Editing a nanobody against a bacterial nuclear transport factor 2 family protein

The target was a bacterial protein of the nuclear transport factor 2 family, or possibly one domain of it, and the binder was a nanobody of 115 residues.

Target sequence: MNKTLIRKFVDDVLVGKNRAALESYYNGDQYIQHNPLFSDGVSSLKQALTAAGQGASFGYDQVHMVLGEGNFVLVVSELKSPKGTSAAVYDLFRVENGKIAEHWDVVQEIPAKTEWKNTNGKF

Starting nanobody sequence: QVQLVESGGGLVQAGGSLRLSCAASGFTVRYNNMAWYRQAPGKEREWVAAIFWIEINVKYADSVKGRFTISRDNAKNTVYLQMNSLKPEDTAVYYCSVYIGDDYWGQGTQVTVSA

Folding the sequences together gives this model.
């Protein structure tokens, strides 16, 4: 149930297939953010996802894994640049009463393949 | 206190290049989502390019993809738009923007591309 909710949220909002649905995943402004660049609350999430004038959206390119335990769901996603470079994005969510209550993340740019010491990749 | 100042516009022949600059103050460009828009006479302002707080996360309007590149210099607190292979259709006032709880816009810089 929590994994299904978070998969749908990621597709709707973070991949961007239905951005109008964003507020339906939250219980008002009760959203605790652990990324130090952003405040708590849904309005801060909008700031993280929005370019001015709303002409472009944040958008992940691929979800590689969704793992769940209890009220926590971890989403592992890939973000690709137009130049072919990528970043790995780990989003940890806490779900409460069918809504997203809390979020942590780690973002790491992936070195060029010529720098790799193994052949496994980040995913 | 949020201020955006565009520069680098001018007159250029089709096929040419220009680099626009957007000097920012009152906030840090590194940690904020920035965008370029343009407005041709008699038309609505249209989105051109965006760069997000994740550095590699950049997006382009289809009409400029492959020709324009958005970037930033965090040390200079400045965002750039490199415009190559310019067309007369690119003629517009170009605006830099940031969303910090609300939309903030610069005054714009004129780009004119002659046939």
């Amino acid at each position: 149930m929590n994994k299904t909710l978070i998969r749908k949220f990621v597709d709707d909002v973070l991949v961007g297939k239905n951005r109008a649905a964003l507020e339906s995943y939250y219980n008002g402004d009760q959203y605790i953010q652990h990324n130090p660049l952003f405040s708590d609350g849904v309005s801060s999430l909008k700031q993280a996802l929005t370019a001015a004038g709303q002409g472009a959206s944040f958008g992940y390119d691929q979800v590689h894994m969704v793992l769940g335990e209890g009220n926590f769901v971890l989403v592992v996603s890939e973000l690709k640049s137009p130049k072919g470079t990528s970043a790995a994005v780990y989003d940890l969510f806490r779900v409460e009463n069918g809504k997203i209550a809390e979020h942590w993340d780690v973002v790491q740019e992936i070195p060029a393949k010529t720098e790799w010491k193994n052949t496994n990749g980040k995913f | 206190q949020v201020q955006l100042v565009e520069s680098g516009g001018g007159l250029v022949q089709a096929g040419g290049s220009l680099r626009l600059s957007c000097a920012a103050s009152g906030f840090t460009v590194r940690y904020n989502n920035m965008a370029w828009y343009r407005q041709a006479p008699g038309k609505e302002r249209e989105w051109v390019a965006a760069i997000f707080w994740i550095e590699i996360n950049v997006k382009y309007a289809d009409s400029v993809k492959g020709r324009f590149t958005i970037s930033r210099d965090n040390a200079k607190n400045t965002v750039y738009l490199q415009m190559n292979s310019l067309k007369p259709e690119d003629t517009a006032v170009y605006y830099c923007s940031v969303y910090i709880g609300d939309d903030y816009w610069g005054q714009g810089t004129q780009v004119t591309v002659s046939a």

The site on the target ran from a helical stretch containing Q47 and A48 into a loop, T50 to G59, whose many alanines and glycines left its backbone accessible. Nearby lay a largely hydrophobic surface formed by L37, F38, F58, L79, P82 and V107. Residues are numbered sequentially along each chain, without an antibody numbering scheme.

All structures and binding outcomes were estimated by computation, and none was measured. Each variant was built on, and compared with, the best design so far, called the incumbent.

The first variant combined N33F in CDR1 with A50L in CDR2. The binder's N33 had hydrogen-bonded to the target backbone at Q47, A48 and T50, while its A50 only grazed the target's A51 and A56. For binding, the pair was predicted to be strongly detrimental. No reliable pose emerged, so new contacts could not be assigned. Lost hydrogen bonds and added bulk were both plausible causes.

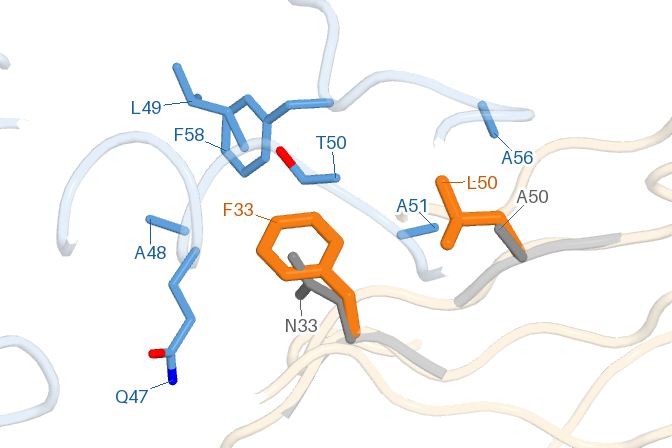
N33F and A50L, laid onto the earlier design's pose near target residues Q47 to A51, A56 and F58, with old side chains gray, new ones orange and the target blue. Each close-up shows one of several predicted models, with close polar atoms joined by dashes; only those that persist from model to model count as bonds in the text.

The next variant, N33Q, lengthened the same hydrogen-bonding side chain by one methylene. Predicted binding went down sharply. Glutamine bonded only to the target's A48, and the binder's Y37 and F52 lost some of their packing against the target loop. Keeping the amide was evidently not enough, probably because it also had to sit at the right distance from the backbone.

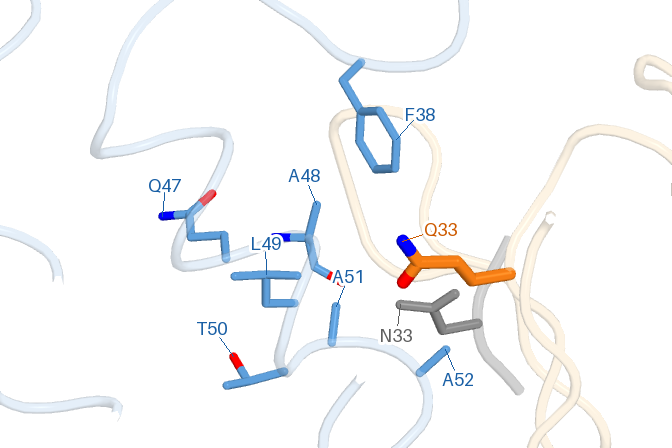
N33Q beside target residues F38 and Q47 to A52.

I56F replaced a CDR2 isoleucine that rested against the target's L79, S81, S86, A87 and E109. This form was predicted to perform worse than the incumbent. Phenylalanine retained only S81 and E109, suggesting that a flat ring suited these strands less well than a compact, branched side chain.

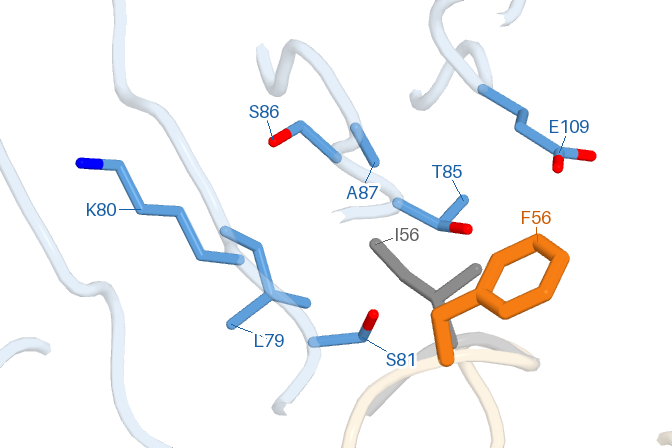
I56F among target residues L79, S81, S86, A87 and E109.

K59L changed a CDR2 lysine that lightly brushed the target's A56, S57 and G59. The edit was predicted to be highly detrimental, and the complex had no dependable pose. The lysine's sparse contacts did not explain so large an effect.

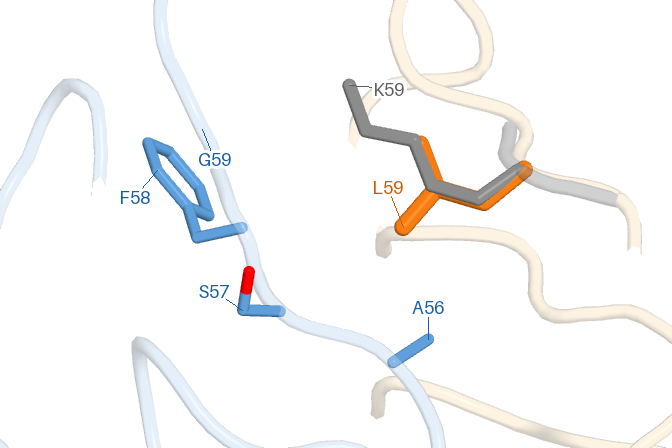
K59L, laid onto the earlier design's pose beside target residues A56 to G59.

I56F was then paired with Y99P in CDR3, where the tyrosine had lain against the target's Q47 and A52. Computed binding fell steeply. Proline touched A51 instead, while F56 this time kept most of the isoleucine's partners, missing E109. Since I56F alone had cost less, the proline probably added to the damage, by removing the ring or constraining the CDR3 backbone.

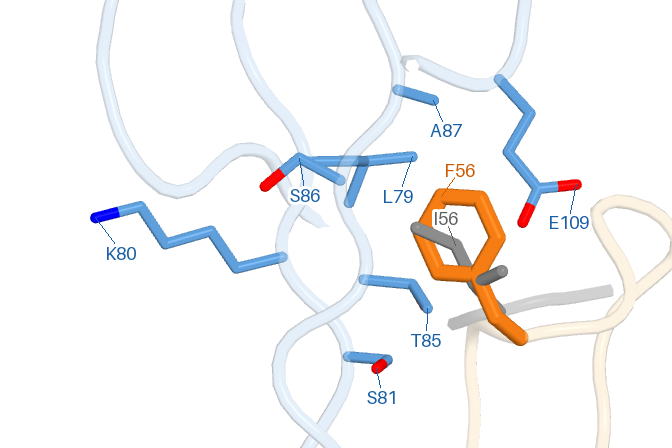
I56F, from the variant also carrying Y99P, with target residues L79, S81, S86, A87 and E109.

Another variant joined N32S in CDR1 to S97G at the base of CDR3. The old residues made only glancing contact with the target, N32 at Q47 and S97 at A52. This form was predicted to outperform the incumbent and took its place, so both edits were carried forward. S32 had no steady contact and G97 still only grazed A52, but the binder's Y99 now reached the target's T50, and its W105 reached A52. Smaller side chains may have let these neighbors settle against the loop, although neither edit could be credited alone.

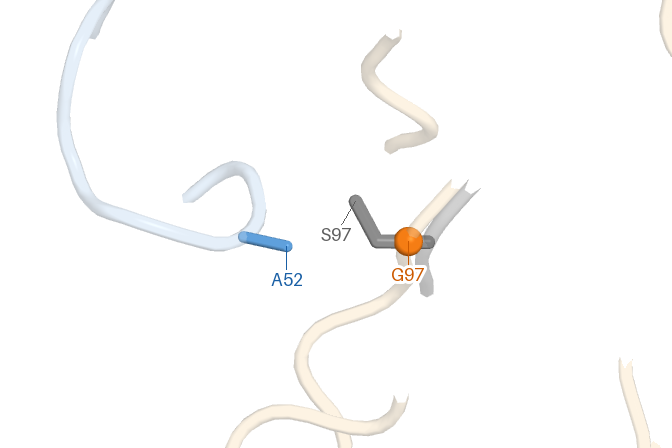
S97G near target residue A52.

A35L in CDR1 came with D103L in CDR3. The alanine had scarcely met the target's A51 and A52, whereas the aspartate lay against A52 and hydrogen-bonded to the backbone of G53. Together the edits were expected to be very harmful to binding. L35 contacted A51 and the binder's G101 gained a backbone bond to Q47, but L103 could not keep the bond to G53. The binder's N33 and Y37 also lost packing. Crowding and the loss of a polar anchor may both have contributed.

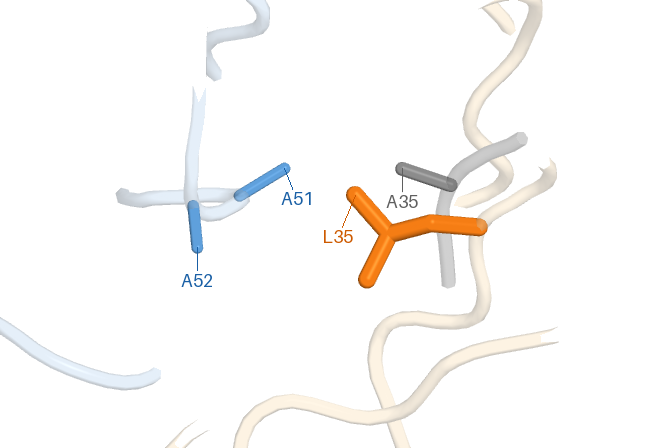
A35L beside target residues A51 and A52.

Y31S removed a CDR1 ring that leaned on the target's L37. Predicted binding went up, and this variant became the incumbent. Serine still touched L37, and the binder's neighboring R30 now did too. The ring was apparently unnecessary, and removing it may have let CDR1 approach more closely.

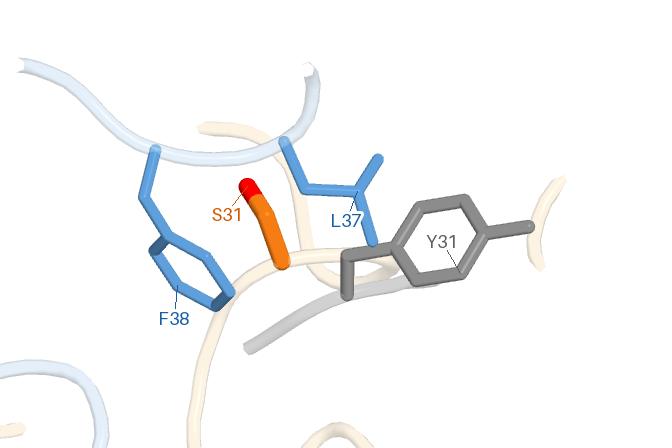
Y31S beside target residues L37 and F38.

The following variant carried V58T in CDR2 and G97Y in CDR3. The valine had packed against the target's P82, and the glycine lay at the margin of A52. This form fared far worse than the incumbent in the prediction. Threonine hardly met P82, and tyrosine made little contact with A52. The binder's W47 and F52 gained contacts with A52, but its N33 lost the bond to Q47 and its packing against T50 and A51. Bulk at position 97 may have displaced the loop, though the more polar residue at 58 could also have been responsible.

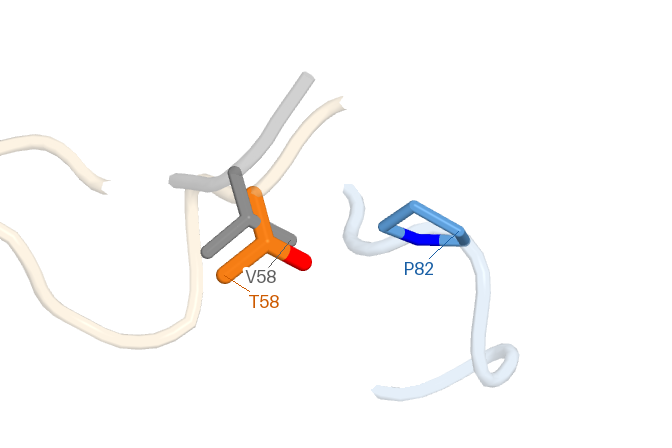
V58T beside target residue P82.

F52W in CDR2 was combined with Y99L. The phenylalanine had covered the target's A51, A56, S57 and F58, and the tyrosine Q47 and T50. The modelled effect on binding was severely detrimental. Tryptophan lost A51, leucine only skimmed the target, and the binder's framework residue Y37 lost its bonds to the backbone of A52 and G53. The loop seemed to be seated differently, but the two edits could not be separated.

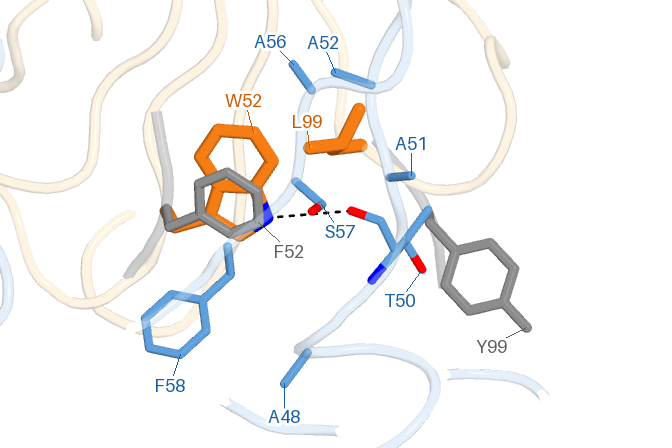
F52W and Y99L with target residues A48, T50 to A52 and A56 to F58.

N57F and D103F introduced rings where a CDR2 asparagine had touched the target's L79 and the aspartate had bonded to G53. Binding was predicted to drop greatly. F57 reached F58 as well as L79, but F103 kept only the packing against A52. Elsewhere, the binder's Y37 lost its bond to G55, and its W53 and Y60 left L37 and P82, respectively. As with D103L, added hydrophobic surface apparently did not make up for lost backbone bonding, though again a second edit was present.

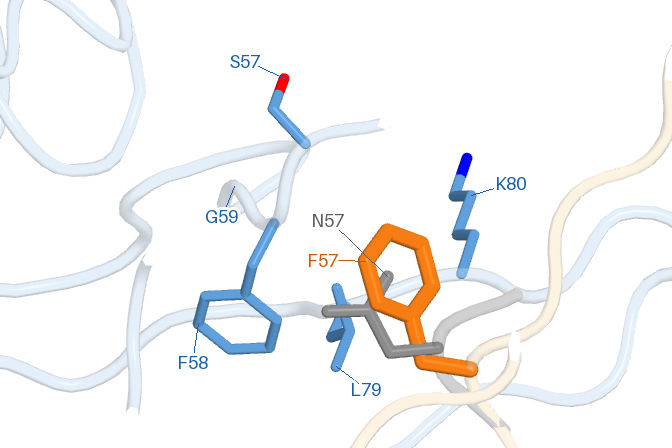
N57F near target residues S57 to G59, L79 and K80.

S31A removed the hydroxyl from the serine beside the target's L37. This form was predicted to perform on a par with the incumbent, which was retained. Alanine made only faint contact with L37 and F38. The earlier gain at this position therefore probably came from smaller size rather than from the hydroxyl.

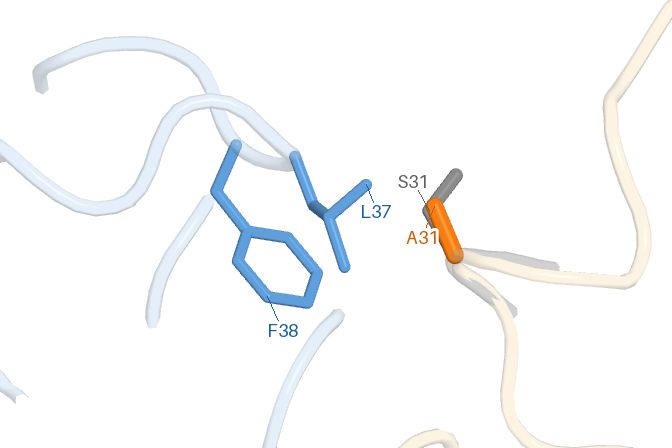
S31A beside target residues L37 and F38.

A50Y was tried with Y99F, enlarging the alanine that grazed the target's A51 and A56 and removing the hydroxyl from the ring that met Q47 and T50. The combination was predicted to be detrimental. Y50 nevertheless packed against A51, G55 and A56 and bonded to the backbone of A52, Q54 and G55, while F99 kept the tyrosine's partners and added A51. However, the binder's F52 lost A56 and its W53 lost V107. The new contacts may have come at the expense of more valuable ones.

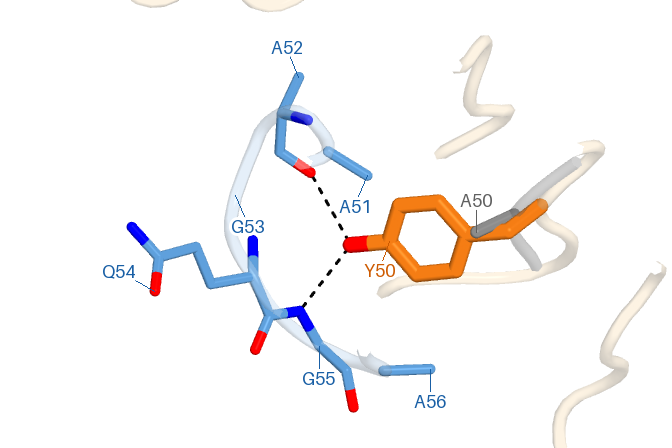
A50Y along target residues A51 to A56.

N33L and N57L replaced the asparagine bonded to the target's Q47, A48 and T50 and the one touching L79. Computed binding went down. L33 lay against L49, T50 and A51 without hydrogen bonds, and L57 added F58. The binder's F52 lost A51 and A56, and its W53 lost L37. Leucine resembles asparagine in shape but cannot bond to a backbone through its side chain, a likely cost at position 33, although N57L may have contributed.

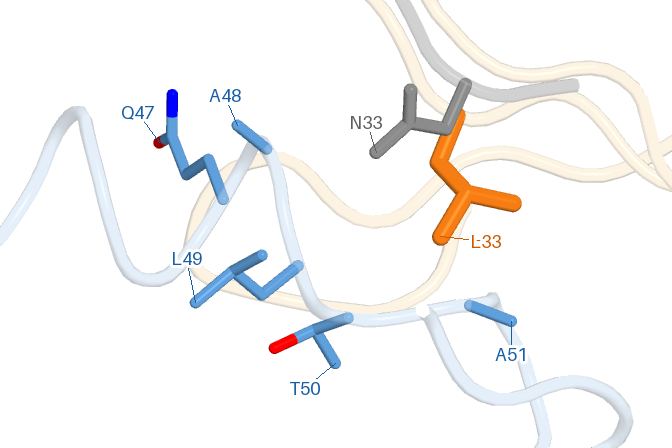
N33L beside target residues Q47 to A51.

Y99L was then made alone, replacing the ring that rested on the target's Q47 and T50. This form was predicted to perform far worse than the incumbent. Leucine contacted A52 instead, the binder's F52 lost A51, and its W53 lost both its packing and its hydrogen bond at A48. The ring thus appeared to help position the wider interface. This edit could by itself account for the earlier result with F52W, leaving the tryptophan's effect unknown.

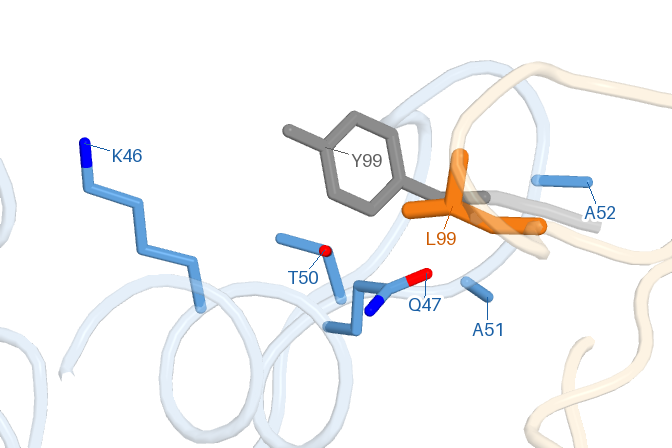
Y99L near target residues K46, Q47 and T50 to A52.

N33S put a shorter polar side chain in place of the asparagine bonded to the target's Q47, A48 and T50. The edit was predicted to be detrimental to binding. Serine bonded only to A48. The binder's F52 gained L49, but its W53 lost L37 and the bond to A48, and its I56 lost S81. Neither a shorter nor a longer polar side chain had reproduced the bonding, which suggested that asparagine offered both the right reach and the right chemistry.

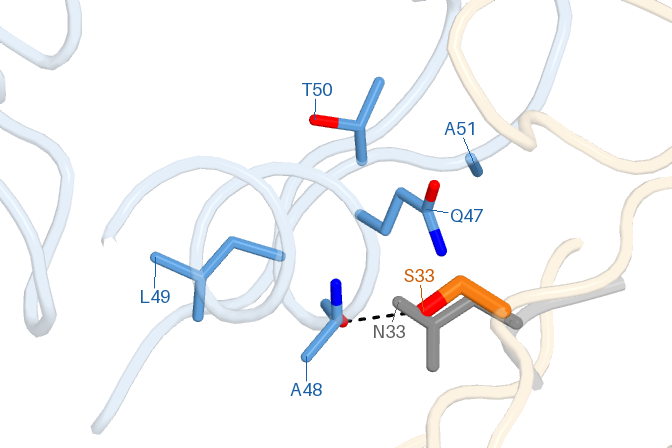
N33S beside target residues Q47 to A51.

The best design overall carried Y31S, N32S and S97G. It was predicted to bind far better than the starting nanobody, and its interface was modelled with confidence.

Final nanobody sequence: QVQLVESGGGLVQAGGSLRLSCAASGFTVRSSNMAWYRQAPGKEREWVAAIFWIEINVKYADSVKGRFTISRDNAKNTVYLQMNSLKPEDTAVYYCGVYIGDDYWGQGTQVTVSA

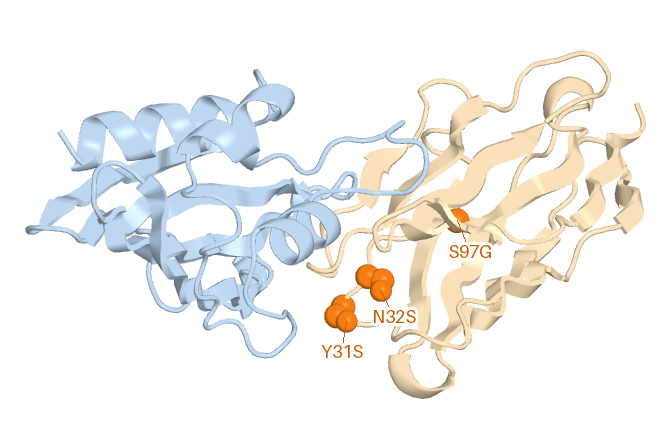
The final complex, with the target pale blue, the binder pale orange and the side chains that differ from the start shown as orange spheres.

For this target, the predictions favored a binder whose polar side chains met the exposed backbone from Q47 to G55. Asparagine at binder position 33 had the clearest support, with Y37 and D103 supplying further bonds. Around them, the binder's F52, W53 and I54 covered the hydrophobic surface, branched I56 fitted the strands, and V58 and Y60 met the target's P82. Several of these roles rested on modelled contacts or paired edits alone. Tyrosine was favored at binder position 99, where leucine was costly, and lysine at 59, for unclear reasons.

The predictions also favored small residues at the binder's lightly engaged positions: serine or alanine at 31, and serine at 32 together with glycine at 97. They argued against replacing backbone-bonding residues with hydrophobic ones, and against adding bulk at binder positions 35, 50 and 97, although those enlargements were tested only alongside other edits.